User: What is the target?

Expert: It is a chalcone isomerase domain-containing protein from Piscirickettsiaceae, possibly just one domain of it. Every structure and outcome here is a computed prediction, untested by experiment.

User: These are the sequences, the second a 65-residue minibinder.

Target: MRRRALLVRWVFGLLFLPGLVWGQTLWQPMGQSTAKWLGWIDLYDARLWVGPQTIAQTLLSDPTPVKLELCYHRELTPADFIRAAESGLPKHLPPEQRLAVERLHAAYQTVNAGDCYELIHQPEAGLQLRLNGRTVFHDRTPGFKATYLSLWLGDNALSTDVKAELLAPLDGS

Starting binder: MEEKERKKYIKEFVEKIKKYIENPDSKDFDDIEELKKLYKKAAKSEEGEKELWRAMREEFYRYLL

Folding the sequences together gives this model.
């Protein structure tokens, strides 16, 4: 007499993941660049961080956490930032994204040498702009991270050298 | 240095950069050294350097990001 009694114990074991809380990002450092105009005029230092297991193909997608730090060597005004950004942004944006651009641009302040902006995107929080660690803009519009970060990281980035240097650690992964 | 002379060098610097950008494939080492010389002439003083930097931001804002 074969008694097959497989007691299937459903163990609802929580996988003990070390220390992760939903919404936290373990920032992985990527490339660095010093933006130089004409080869000798220092503009800013750029640094890039991404979420774990990020690949180049999905870098600008909404699920991918990205942090871009821009530390300036020279004075720039809000008008300088806005004109530079508008020169590289798509002429035709969905109305919701155009409004997000306008709100971000309204948050720009004059920077001097040593001042830093950070653009920080996290999937649940959206895109933040910080000036010297203080949040001055926040937006959750879908795809807005891709639109605005494309200025540095997109196919038509304003500086191909800065893009290449920031993304170098992702090449060959 | 007189204000008129400084404004002349700033104008000359800006115009030479515009030509350099328009013809990137024709650039050589002499063009960069010539631009550096104009920079030094315009920016002899702190006031000259500030005026030059303002002119550069106004004319070449695409390169600031």
């Amino acid at each position: 007499m074969r008694r097959r009694a497989l007691l299937v114990r459903w163990v609802f074991g929580l996988l003990f993941l070390p220390g992760l809380v939903w919404g936290q990002t373990l920032w992985q450092p990527m490339g660095q660049s010093t933006a130089k105009w004409l080869g000798w005029i220092d503009l800013y230092d750029a640094r890039l961080w991404v979420g774990p297991q990020t690949i180049a193909q999905t870098l600008l997608s909404d699920p991918t956490p990205v942090k871009l730090e821009l530390c300036y060597h020279r004075e720039l005004t809000p008008a300088d930032f806005i004109r530079a950004a508008e020169s590289g942004l798509p002429k035709h944006l969905p109305p919701e994204q155009r409004l997000a651009v306008e709100r971000l641009h309204a948050a720009y302040q004059t920077v001097n040498a040593g001042d830093c902006y950070e653009l920080i995107h996290q999937p649940e929080a959206g895109l933040q702009l910080r000036l010297n660690g203080r949040t001055v803009f926040h937006d959750r519009t879908p795809g807005f991270k891709a639109t605005y970060l494309s200025l540095w990281l997109g196919d038509n980035a304003l500086s191909t050298d800065v893009k290449a240097e920031l993304l170098a650690p992702l090449d060959g992964s | 240095m007189e204000e008129k002379e400084r404004k002349k060098y700033i104008k000359e610097f800006v115009e030479k950069i515009k030509k350099y950008i328009e013809n990137p494939d024709s650039k050589d080492f002499d063009d960069i050294e010539e631009l550096k010389k104009l920079y030094k002439k315009a920016a002899k003083s702190e006031e000259g350097e500030k005026e030059l930097w303002r002119a550069m931001r106004e004319e070449f804002y695409r390169y600031l990001l």

Where is the site?

Expert: It spans the target's strand residues Trp37, Trp40 and Ile41, loop residues Leu38 and Arg74 to Thr77, and helical residues including Asp80, Arg83 and Trp152. The binder brings three helices to it. Each variant is made from, and compared with, the best design so far, the incumbent.

User: Are I17M and Y61M together harmful or helpful to the complex?

Expert: Harmful, as predicted. In the binder's first helix, Met17 keeps target Leu38 but loses Trp37. In the third, Met61 touches target Asp80 as well as Arg83, while the binder's Leu65 loses its backbone hydrogen bond to target Tyr44. Flexible methionines may fit less firmly here, but neither edit can be singled out.

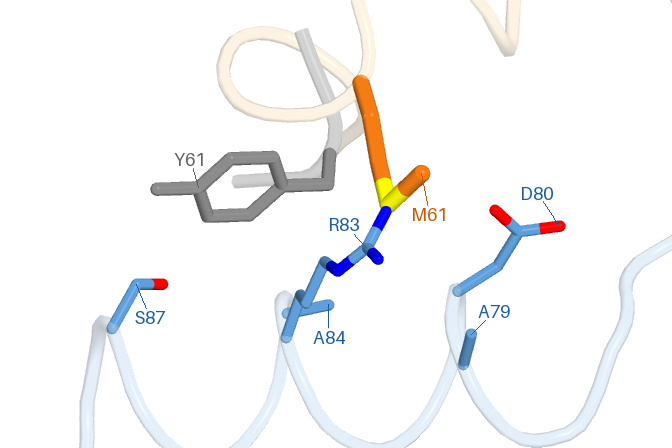
Y61M near target Asp80, Arg83 and Ala84, with the old side chain gray, the new one orange and target residues blue. Here and below, any dashes link polar atoms that lie close in one sampled model; the text follows the consensus of the predictions, so the two can differ.

User: Is the F60K variant predicted to be the better binder?

Expert: No, predicted worse. The binder's Phe60, in the third helix, rests against target Trp37, whereas Lys60 finds no stable partner. A charged chain is probably a poor substitute for a nonpolar ring beside tryptophan.

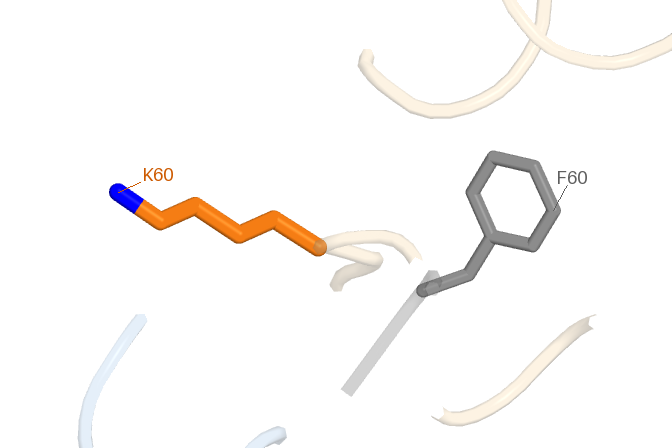
F60K, with the old binder overlaid on the new pose and no target residue near enough to draw.

User: What consequence does Y39N have for binding?

Expert: Predicted binding is about unchanged. The binder's Tyr39, in the second helix, lies against target Trp40 and Ile41, while Asn39 only grazes Trp40. That packing seems dispensable, though the starting design stays the incumbent.

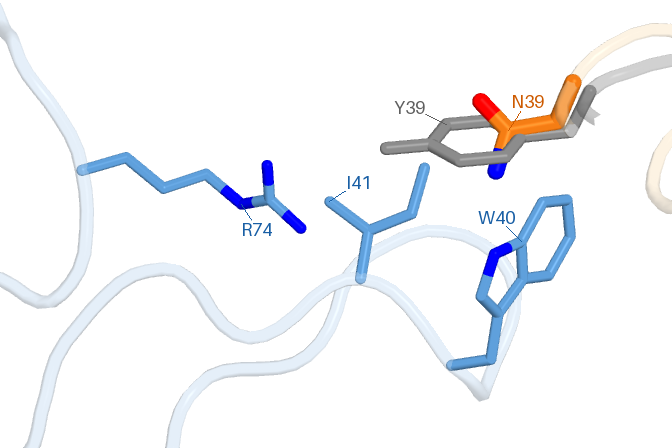
Y39N with target Trp40, Ile41 and Arg74.

User: Is Y20A with F60Q enhancing, neutral or detrimental for affinity?

Expert: Detrimental, by prediction. Shrinking the binder's Tyr20, in the first helix, removes its contact with target Leu38. Gln60 hydrogen-bonds to target Trp37, but the binder's Ile17 and Tyr63 lose that ring. A hydrogen bond may not repay the lost nonpolar contact, though the edits' shares are unknown.

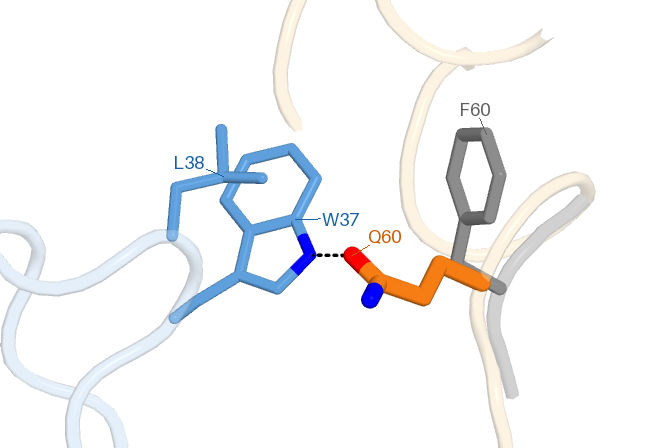
F60Q with target Trp37 and Leu38.

User: How would you characterise the effect of Y61I?

Expert: Unfavourable: modelled binding suffers. The binder's Ile61 keeps target Arg83 and adds Ala84, and its Arg54 and Arg57 gain salt bridges to target Glu75. These gains do not explain the decline. Perhaps a flat ring lies along the arginine better than a branched chain does.

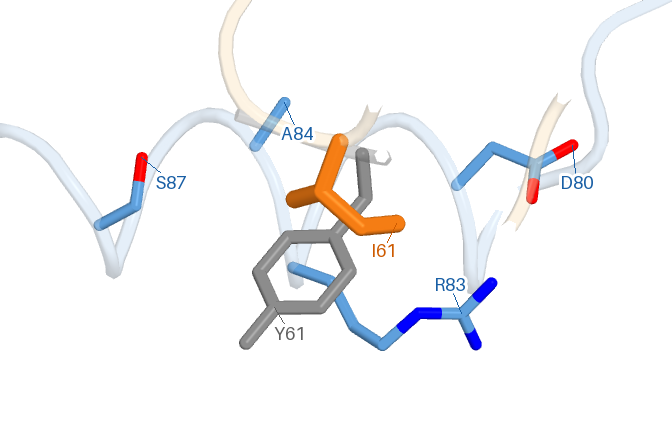
Y61I with target Asp80, Arg83, Ala84 and Ser87.

User: Hypothetically, would Y63K make binding worse or better?

Expert: Far worse, as computed. The binder's Tyr63, late in the third helix, packs against target Trp37. Lys63 still touches it and adds a backbone hydrogen bond, so the loss may lie in trading ring-against-ring contact for a flexible, charged chain.

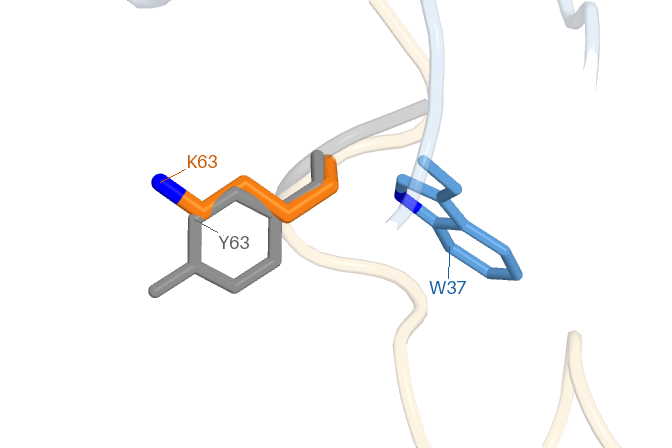
Y63K with target Trp37.

User: Are M56L and L64N together harmful or helpful?

Expert: They are predicted to be harmful. Both sit in the binder's third helix. Leu56 keeps target Trp37 but loses Ile41, and Asn64 keeps target Leu76 but loses Asp80. Shorter reach at one position or added polarity at the other could be responsible.

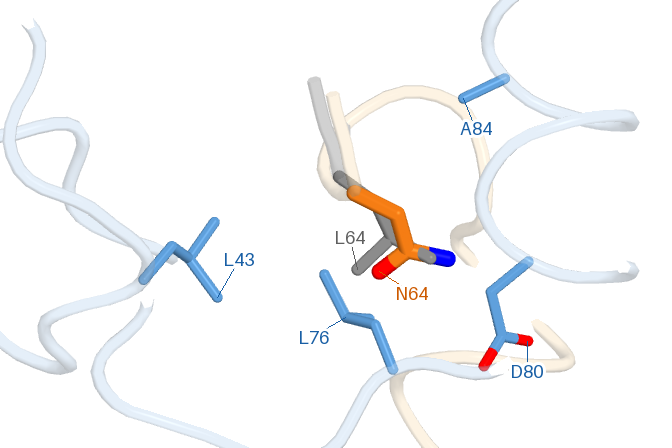
L64N with target Leu43, Leu76, Asp80 and Ala84.

User: Is the L65M variant the better binder?

Expert: Yes, predicted better, and it becomes the incumbent. Like leucine, the binder's terminal Met65 nestles among target Phe81, Ala84, Ala85, Trp152 and Leu158. Its backbone keeps the hydrogen bond to target Tyr44 but loses the one to Trp152, and binder Glu58 gains a salt bridge to target Arg83. The longer, more pliable chain may fit this hydrophobic pocket better.

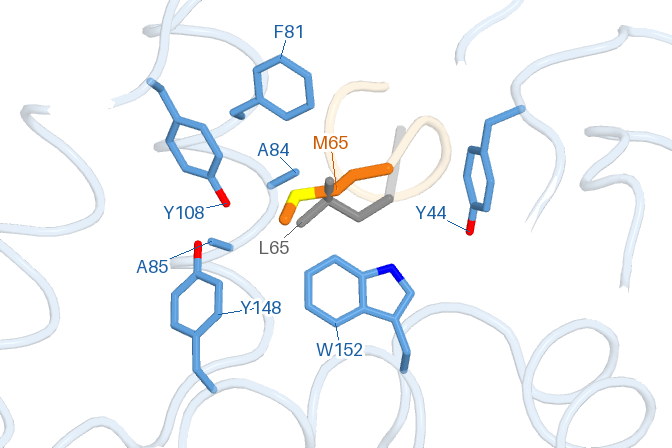
L65M with target Tyr44, Phe81, Ala84, Ala85 and Trp152.

User: What does I21E do to binding?

Expert: Binding is expected to weaken. The binder's Ile21, in the first helix, only brushes target Trp37, and Glu21 makes no lasting contact. So small a local change explains little, although binder Phe13 also loses target Trp40, and the bridge from binder Glu58 to target Arg83 disappears.

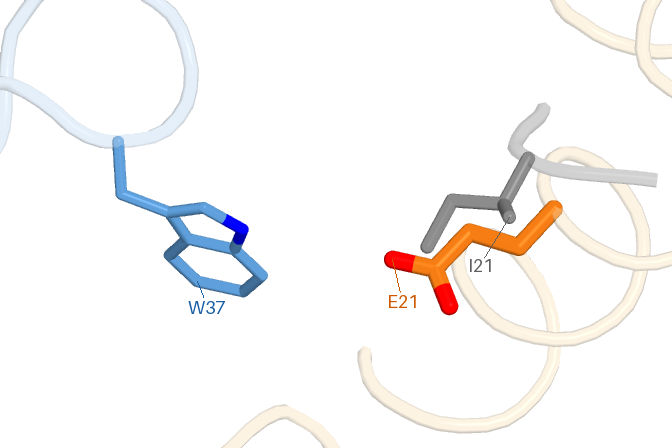
I21E with target Trp37.

User: How would you classify F60I with Y61F?

Expert: Enhancing for predicted affinity, so both join Met65 in the incumbent. The binder's Ile60 still meets target Trp37, and Phe61 still meets target Arg83. Binder Ile21 now settles on Trp37, and Arg54 and Arg57 gain polar links to target Glu75, though some packing on target Leu38 and Trp40 goes. Keeping position 60 nonpolar and 61 aromatic may allow a better fit, but neither edit can be credited alone.

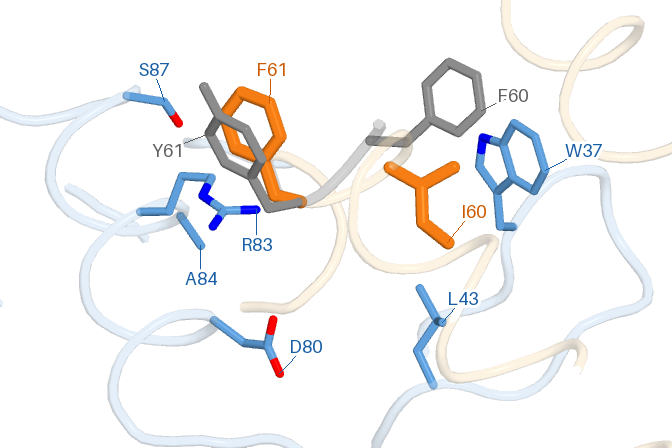
F60I and Y61F with target Trp37, Leu43, Asp80, Arg83 and Ala84.

User: How would you characterise K8R with Y63K?

Expert: Very unfavourable: predicted binding suffers greatly. Binder position 8, in the first helix, stays clear of the target with either residue. Lys63 loses target Trp37, and neighbouring Leu64 loses target Leu76 and Asp80. Given its earlier result alone, Y63K is the likely cause.

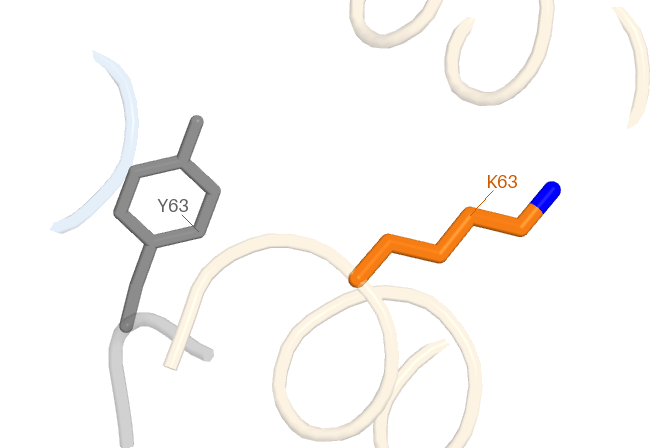
Y63K, with the old binder overlaid on the new pose and no target residue close enough to show.

User: Would Y63H make binding worse or better?

Expert: Worse in the prediction, though less so than lysine. The binder's His63 still lies against target Trp37. Its smaller, more polar ring plausibly preserves only part of what tyrosine offers.

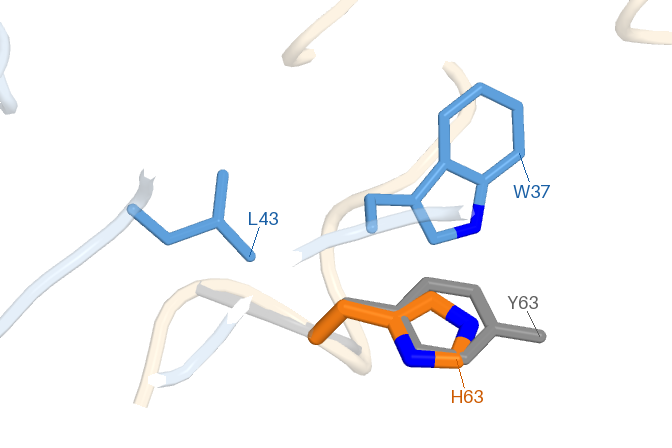
Y63H with target Trp37 and Leu43.

User: Is V14I harmful or helpful?

Expert: Neither; it is predicted to be roughly neutral and is not kept. Binder position 14, in the first helix, has no steady contact with the target before or after, and the extra carbon appears to be tolerated.

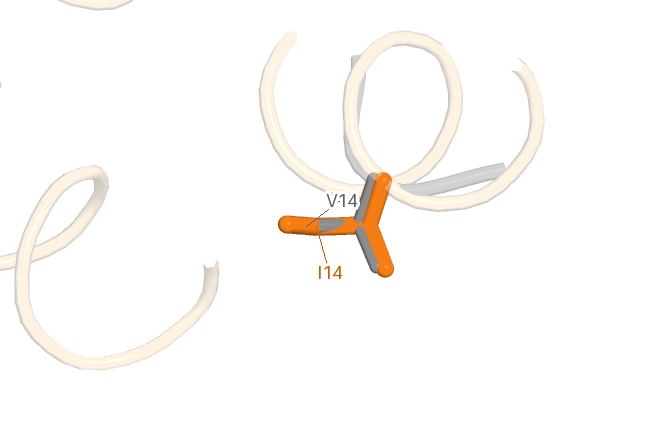
V14I, with no target residue near enough to draw.

User: Is the variant with K8R alone the better binder?

Expert: No, predicted comparable, so the incumbent stands. The binder keeps a positive charge at a position that does not engage the target. This supports blaming Y63K for the drop when the two were paired.

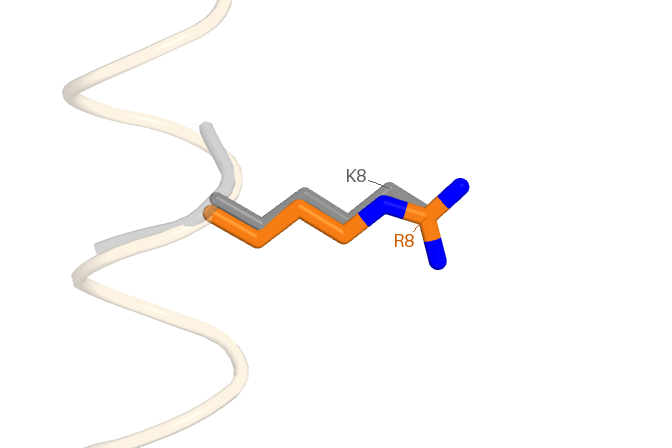
K8R, with no target residue close enough to show.

User: What consequence do R54H and R57Q have together?

Expert: Predicted binding becomes far weaker. In the binder's third helix, Arg54 forms a salt bridge with target Glu75, while Arg57 bridges to Glu75 and Asp80 and hydrogen-bonds to the Glu75 backbone. His54 hardly reaches Glu75, and Gln57 offers only a hydrogen bond to Asp80. Removing both positive charges from this acidic patch probably explains the loss.

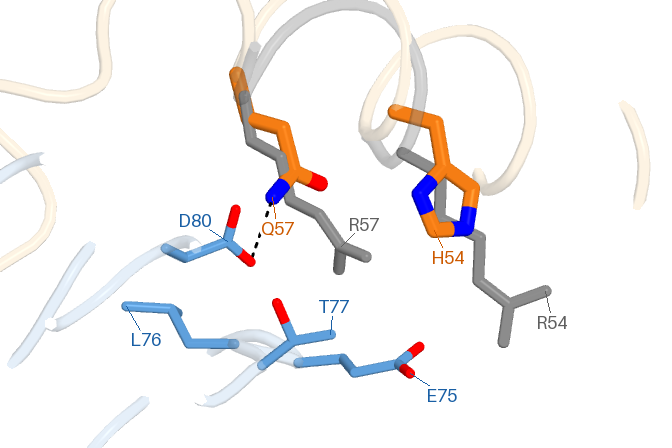
R54H and R57Q with target Glu75, Leu76, Thr77 and Asp80.

User: Is D28N enhancing, neutral or detrimental?

Expert: Neutral, as modelled, and it is not carried forward. Position 28 lies in a binder loop, and neither residue holds a contact with the target, so that negative charge seems to matter little.

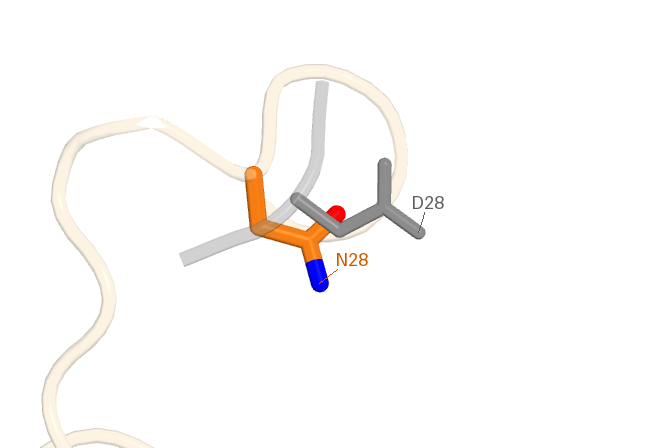
D28N, with no target residue near enough to draw.

User: How would you characterise I21E with R57K?

Expert: Neutral: predicted binding is about the same, and the incumbent stays. The binder's Glu21 only skims target Trp37, where Ile21 packs. Lys57 gives up target Glu75 but keeps the Asp80 salt bridge, and Arg54 remains, so retaining the charges may suffice. The contacts do not explain why I21E hurts the earlier incumbent yet is tolerated in this pair.

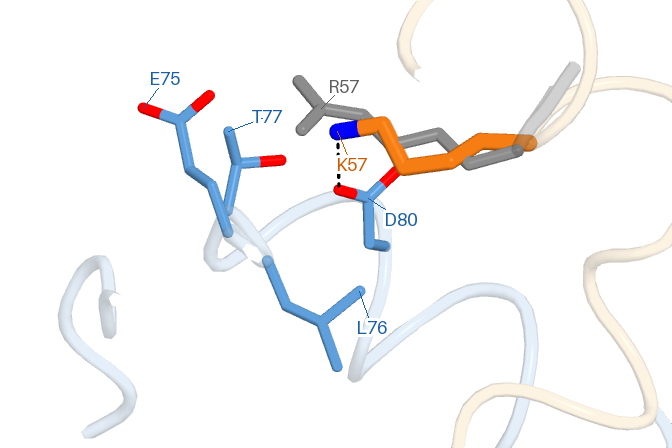
R57K with target Glu75, Leu76, Thr77 and Asp80.

User: Would I32A with Y63K make binding worse or better?

Expert: Far worse, by prediction, and the pose shifts. Ala32, in the binder's second helix, loses target Leu38, and Lys63 loses target Trp37. Binder Leu64 also leaves target Leu76 and Asp80, and Met65 loses its hydrogen bond to target Tyr44. Y63K could account for the decline, leaving the cost of I32A unknown.

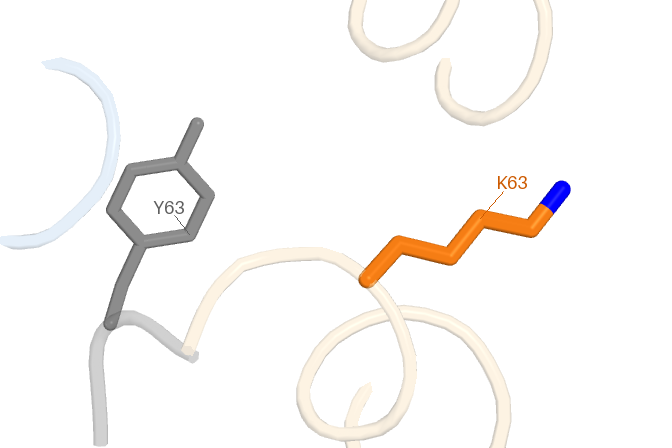
Y63K, with the old binder overlaid on the new pose and no target residue within drawing range.

User: Which design is best overall?

Expert: The one carrying F60I, Y61F and L65M. It is predicted to bind far better than the start, with a confidently modelled interface.

Final binder: MEEKERKKYIKEFVEKIKKYIENPDSKDFDDIEELKKLYKKAAKSEEGEKELWRAMREEIFRYLM

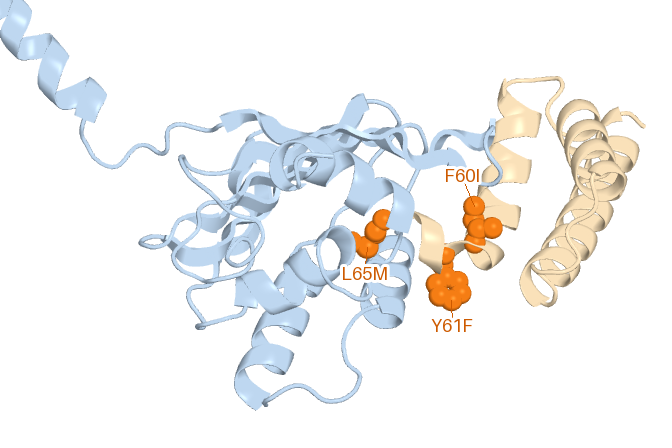
The final complex, with the target pale blue, the binder pale orange and the side chains that differ from the start as orange spheres.

User: What does this target want from a binder?

Expert: The predictions favour nonpolar cover for target Trp37, chiefly from the binder's third helix. Tyrosine at binder position 63 is the clearest preference, alongside a hydrophobic residue at 60, with Met56, Ile17, Tyr20 and Ile21 completing the cover.

They also favour an aromatic ring at binder position 61 against target Arg83, and methionine over leucine at 65 in the pocket formed by target Phe81, Ala84, Ala85 and Trp152. Binder Leu64, beside target Leu76, is worth keeping, though it is never changed alone. Target Glu75 and Asp80 appear to want positive charge from binder positions 54 and 57, where lysine may serve at 57.

The predictions argue against lysine or histidine at binder position 63, lysine at 60, isoleucine at 61, and removing both arginine charges together. The edits tried at binder positions 8, 14, 28 and 39 make little predicted difference.